# A nanobody against the Yersinia bleomycin resistance protein

The target was the bleomycin resistance protein from Yersinia.

Target sequence: MENWATLAPEIVVRDIKKSIYFWCEIIGFSIRYDRPEQGFIYLVREGAQIMLEQYQGDDDHWLTAPFGKTLGNGVTFQIEVTEVAPILTRLQQVNCPVFQPCADVWYRANEIEIAQRQCLVQDADGYLLRLAQNIGKRAIID

Starting nanobody, numbered sequentially along the chain: EVQLVESGGGLVQAGGSLRLSCVASGITSSLDSMAWYRQPPGNERDWVATIYGSYIIYADSVKGRFTVSRDNAKNTLYLQMNSLEPEDTATYYCWDREREIWGQGTLVTVSS

All structures and binding effects described here were inferred by computation, not observed in experiments.

## The target's strand and helix

The first design changed the binder's serine 54 to glycine and arginine 97 to lysine. In CDR2, Ser54 had hydrogen-bonded to target Asp34 and rested against Pro36; in CDR3, Arg97 had bonded to target Ser30 and the backbones of Cys24 and Phe29. The pair was predicted to be beneficial and became the running best. Gly54 kept a backbone bond to Asp34, but Lys97 only grazed its neighbors, and binder Tyr52 lost its bond to the backbone of target Glu25. These losses did not explain the gain.

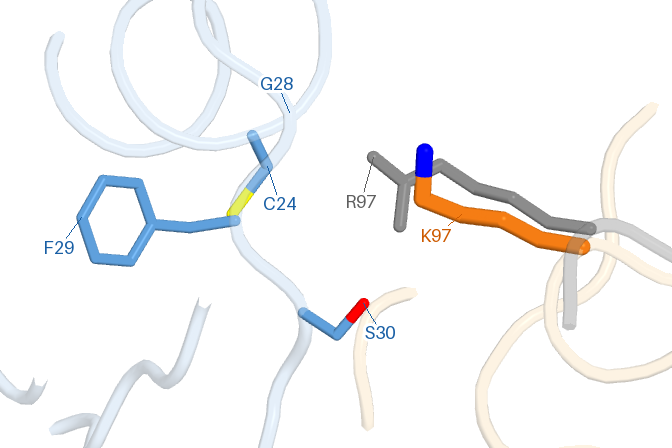
Arginine 97 to lysine beside target Cys24, Phe29 and Ser30, with the old side chain gray, the new one orange and target residues blue. These views use one predicted model apiece and draw its polar contacts as dashes; the text counts only contacts that most of the models share.

Next came three CDR2 substitutions: threonine 50 to alanine, glycine 53 to phenylalanine and isoleucine 57 to asparagine. Thr50 had bonded to target Glu25, Gly53 had brushed Ile31 and Asp34, and Ile57 had lain against the helix at Lys17, Ile20 and Tyr21. Predicted affinity decreased sharply, and no reliable binding mode emerged. A lost hydroxyl, added bulk or a polar group on a hydrophobic surface could each have contributed.

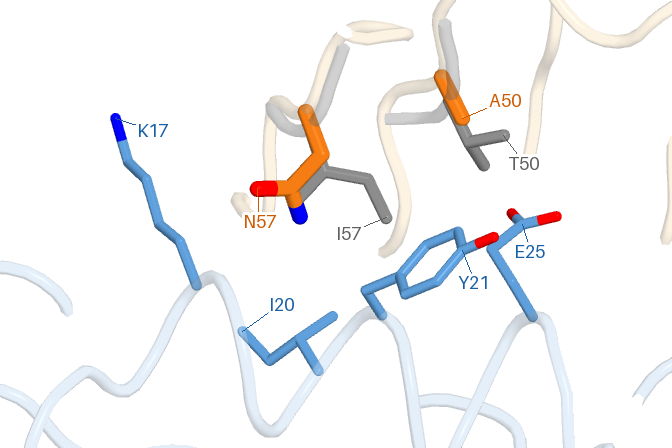
Isoleucine 57 to asparagine and threonine 50 to alanine, overlaid on the earlier pose near target Lys17, Ile20, Tyr21 and Glu25.

Another design took tyrosine 52 to histidine, glycine 53 to isoleucine and isoleucine 56 to lysine. Tyr52 had covered target Ile20, Cys24 and Glu25 and bonded to Glu25, while Gly53 sat lightly by the strand and Ile56 by target Lys17. The calculation strongly disfavored the set and could not place the binder with confidence. Crowding at position 53 was again possible, as was repulsion between the two lysines.

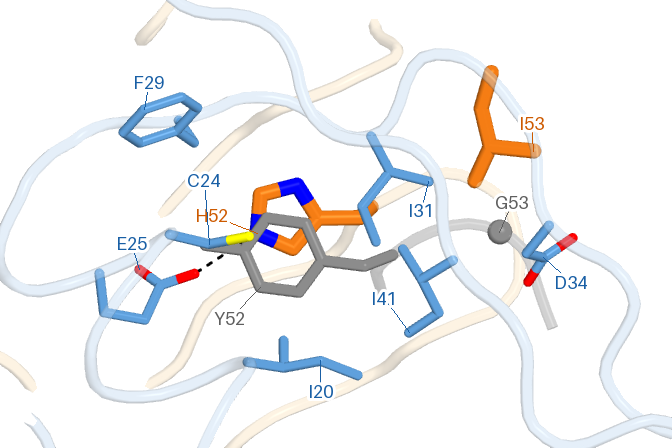
Tyrosine 52 to histidine and glycine 53 to isoleucine, with target Ile20, Cys24, Glu25, Ile31 and Asp34.

## CDR2 and its neighbors

Tyrosine 52 to serine was paired with tyrosine 55 to phenylalanine. Tyr52 had leaned on the target's helix, and Tyr55 had nestled among target Ile16, Ile20, Asp34, Pro36 and Ile41, bonding to the Phe40 backbone. The pair was expected to reduce affinity. Ser52 made only glancing contacts, while Phe55 still filled the patch but lacked the hydroxyl for that bond. New bonds from binder Ser33 to the target's Ile31 backbone and from binder Tyr37 to target Glu25 apparently did not compensate.

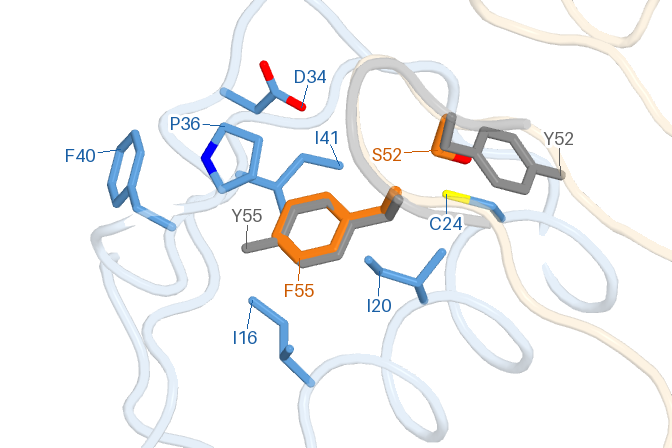
Tyrosine 55 to phenylalanine and tyrosine 52 to serine among target Ile16, Ile20, Cys24, Pro36, Phe40 and Ile41.

The following design changed isoleucine 57, which lay along the target's helix, to valine, and lysine 97, which skimmed target Cys24, Phe29 and Ser30, to leucine. It was predicted to be highly deleterious, with no dependable arrangement of the complex. The modest earlier contacts offered little explanation for so large a drop.

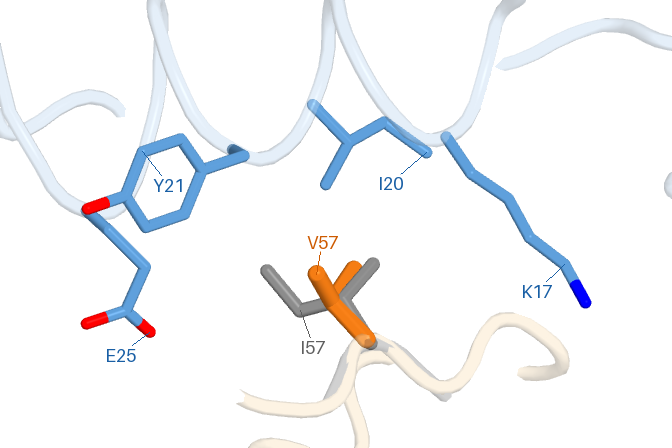
Isoleucine 57 to valine, overlaid on the earlier pose beside target Lys17, Ile20 and Tyr21.

Serine 33 to tyrosine, in CDR1, was combined with tyrosine 52 to tryptophan. Ser33 had only just reached target Ile31, whereas Tyr52 pressed against Ile20, Cys24 and Glu25. The calculation strongly disfavored this design, whose placement was uncertain. Enlarging both side chains may have overfilled the space between the target's helix and strand.

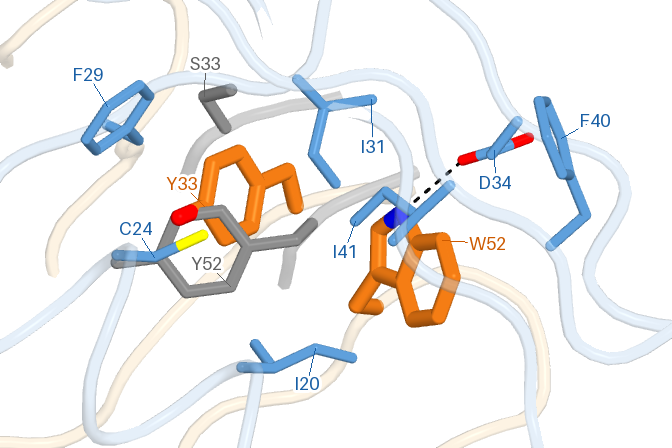
Tyrosine 52 to tryptophan and serine 33 to tyrosine, with target Ile20, Cys24, Phe29 and Ile31.

The same region then received aspartate 32 to lysine, serine 33 to histidine and tyrosine 52 to alanine. Asp32 and Ser33 had been at the fringe of target Ile31, and Tyr52 had bonded to Glu25. Predicted affinity increased, and all three were carried into the running best. Lys32 bonded to the backbone of target Arg32, while His33 bonded to that of Ile31 and settled against Cys24 and Ser30. All three new side chains touched Ile31. Binder Tyr37 bonded to target Glu25, binder Thr50 closed in on it, and binder Glu44 bonded to target Gln93. Shrinking position 52 may have made room for histidine, letting CDR1 grip the strand's exposed backbone.

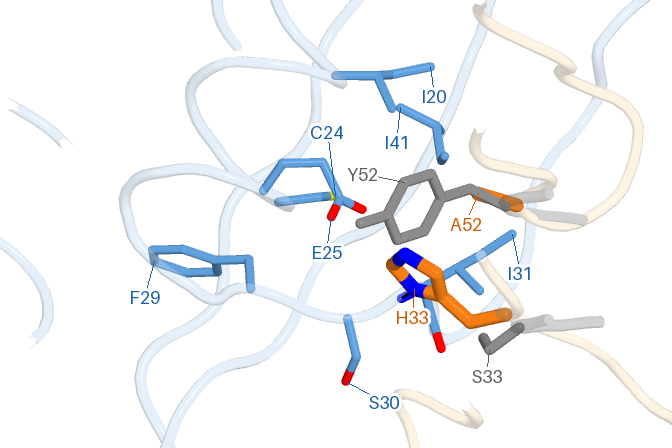
Tyrosine 52 to alanine and serine 33 to histidine near target Cys24, Glu25, Ser30 and Ile31.

## The loop tips and the rim

The next design changed tyrosine 55 to asparagine and isoleucine 56 to asparagine. Tyr55 had occupied the target's hydrophobic patch and bonded to the Phe40 backbone; Ile56 had hardly reached target Lys17. The substitutions were expected to reduce affinity greatly. Asn55 retained contact only with Ile20, and Asn56 gained a backbone bond to Lys17. A small polar side chain probably left too much of the patch uncovered.

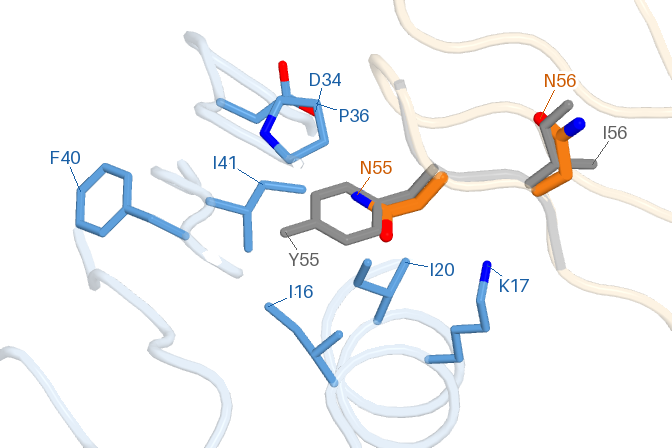
Tyrosine 55 to asparagine and isoleucine 56 to asparagine, with target Ile16, Lys17, Ile20, Pro36 and Phe40.

Lysine 32 to tryptophan came with glycine 54 to glutamate. Lys32 had touched target Ile31 and bonded to the Arg32 backbone, and Gly54 had made a backbone bond to Asp34. Predicted affinity fell steeply. Trp32 still met Ile31 but lost the bond to Arg32. Glu54 kept its backbone bond and pressed against Asp34 and Pro36, likely bringing negative charges uncomfortably close.

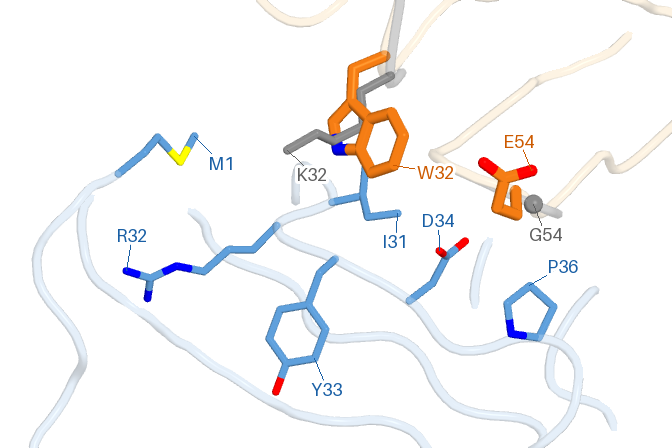
Lysine 32 to tryptophan and glycine 54 to glutamate beside target Ile31, Arg32, Asp34 and Pro36.

In CDR3, lysine 97 to leucine was joined by glutamate 100 to arginine. Lys97 had by then bonded to the backbone of target Gly28 and leaned on Ser30, while Glu100 had no lasting contact. The calculation favored the pair, which entered the running best. Leu97 lay against Cys24 and Glu25, and Arg100 took over the Gly28 bond, despite approaching the like charge of target Arg45. Binder Arg45 and Asp46 replaced Glu44 in bonding to target Gln93; binder Tyr37 drew against target Glu25, and Lys32 eased off target Ile31. Leucine had earlier been part of a disfavored design, so its value perhaps depended on the remodeled surroundings or on arginine supplying the bond.

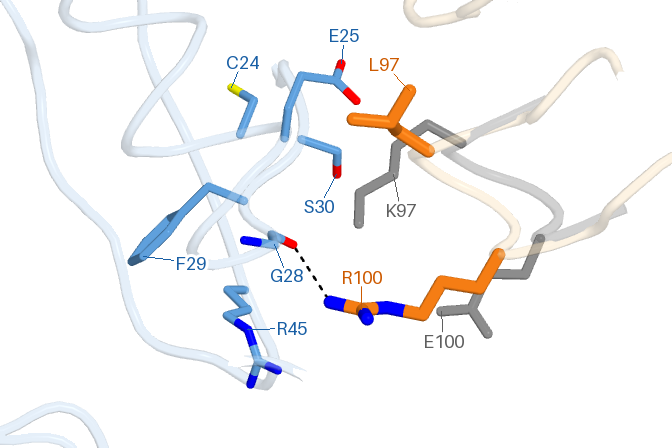
Lysine 97 to leucine and glutamate 100 to arginine, with target Cys24, Glu25, Gly28 and Arg45.

A further design changed glycine 53 to phenylalanine and glycine 54 to serine. Gly53 had skirted target Ile31 and Asp34, and Gly54 had bonded to Asp34. This was predicted to be severely deleterious, leaving no credible complex. Because the starting binder had accommodated Ser54, bulk at position 53 was the likelier cause.

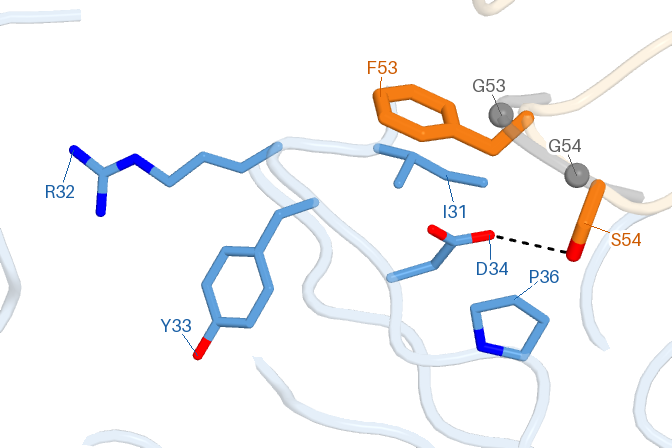
Glycine 53 to phenylalanine and glycine 54 to serine near target Ile31, Asp34 and Pro36.

Serine 30 to glycine was combined with isoleucine 57 to valine. The binder's Ser30 had no persistent partner, while Ile57 covered target Lys17, Ile20 and Tyr21. The pair was predicted to be about neutral and was not kept. Gly30 remained out of contact, and Val57 held only Lys17, suggesting that this background tolerated a shorter hydrophobic side chain there.

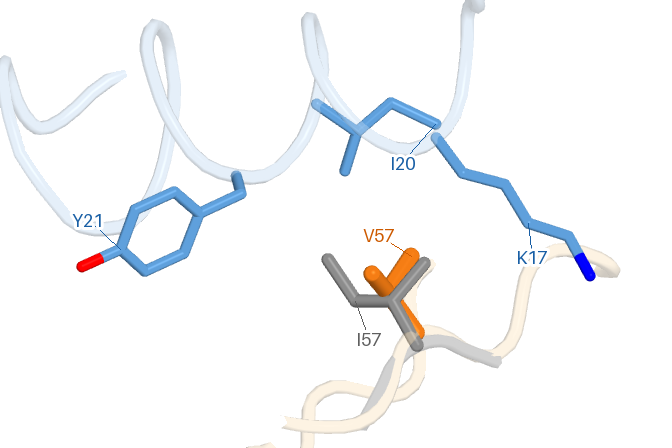
Isoleucine 57 to valine beside target Lys17, Ile20 and Tyr21.

## The hydrophobic patch and the strand edge

Another design took lysine 32 to tryptophan, histidine 33 to methionine and tyrosine 55 to tryptophan. The old residues had bonded to the target backbone at Arg32, Ile31 and Phe40, respectively. Predicted affinity decreased. Met33 preserved histidine's packing without its bond, Trp32 bonded to the Ile31 backbone, and Trp55 spread across the patch, bonding to Asp34 instead of Phe40. The bonds to target Gln93 vanished, and binder Arg100 neared target Arg90. Larger rings apparently did not make up for the disturbed polar contacts.

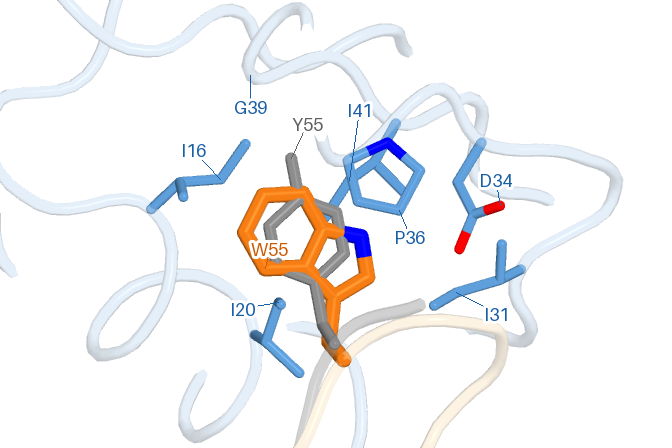
Tyrosine 55 to tryptophan among target Ile16, Ile20, Asp34, Pro36 and Ile41.

Alanine 35 to leucine accompanied tyrosine 55 to asparagine. Ala35 had been at the margin of target Glu25, and Tyr55 had filled the patch. The calculation heavily disfavored the pair and found no convincing binding mode. Losing the ring was again a plausible cause, though leucine may also have crowded Glu25.

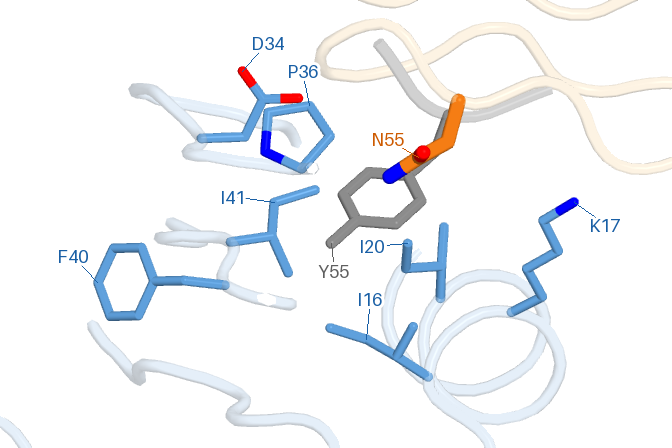
Tyrosine 55 to asparagine, overlaid on the earlier pose near target Ile16, Ile20, Pro36 and Phe40.

Tyrosine 55 to serine was then combined with glutamate 98 to leucine. Against Tyr55's broad contact with the patch, Glu98 had only brushed target Ser30. The design was expected to reduce affinity drastically, and its position on the target was unresolved. Serine offered a hydroxyl but presumably lacked the reach and surface of tyrosine.

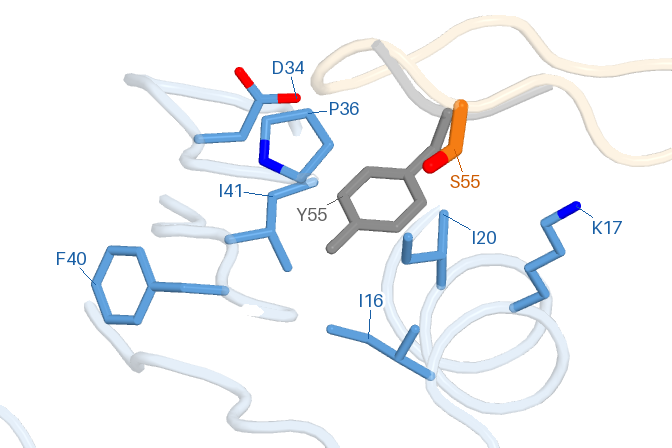
Tyrosine 55 to serine, overlaid on the earlier pose near target Ile16, Ile20, Pro36 and Phe40.

The substitutions lysine 32 to leucine, glycine 53 to proline and arginine 100 to tyrosine were made together. Lys32 and Arg100 had bonded to the backbones of target Arg32 and Gly28, with Gly53 lightly touching the strand. Predicted affinity dropped markedly, and no trustworthy complex was obtained. Both bonds were at risk, and proline may have distorted CDR2.

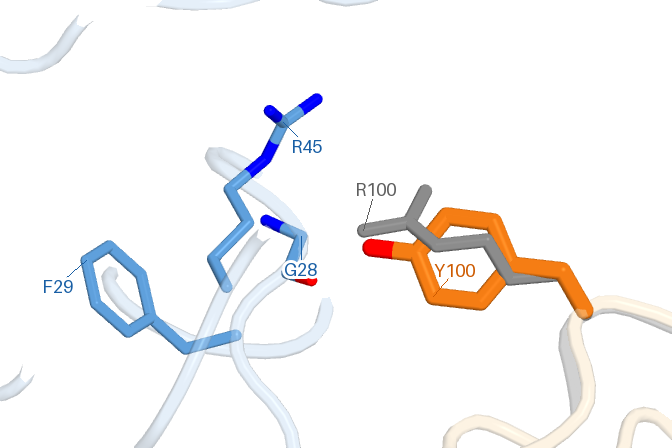
Arginine 100 to tyrosine, overlaid on the earlier pose beside target Gly28, Phe29 and Arg45.

## The interface as a whole

The best design overall carried Lys32, His33, Ala52, Gly54, Leu97 and Arg100. It had a confidently modeled interface and was strongly favored over the start by the calculation.

Final sequence: EVQLVESGGGLVQAGGSLRLSCVASGITSSLKHMAWYRQPPGNERDWVATIAGGYIIYADSVKGRFTVSRDNAKNTLYLQMNSLEPEDTATYYCWDLERRIWGQGTLVTVSS

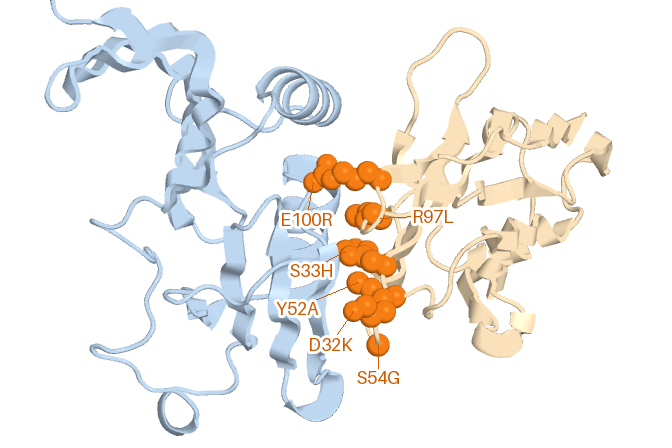
The final complex, with the target pale blue, the binder pale orange and side chains that differ from the start as orange spheres.

Since substitutions always came in groups, individual preferences remained inferences. The predictions favored tyrosine at binder position 55, with a ring to cover target Ile16, Ile20, Pro36 and Ile41 and a hydroxyl to reach the Phe40 backbone. Along the target's helix, they favored hydrophobic cover from binder Trp47, Ile57 and Leu97, with the hydroxyls of Tyr37 and Thr50 serving target Glu25.

Elsewhere, the favored binder made hydrogen bonds: Lys32 and His33 to the strand's backbone, alongside a small Ala52; Gly54 to target Asp34; Arg100 to the target's Gly28 backbone; and framework Arg45 and Asp46 to target Gln93. The predictions argued against replacing binder Gly53, putting an acid at 54, exchanging Lys32 for a hydrophobic residue, enlarging 33 and 52 together, or placing a small polar side chain at 55.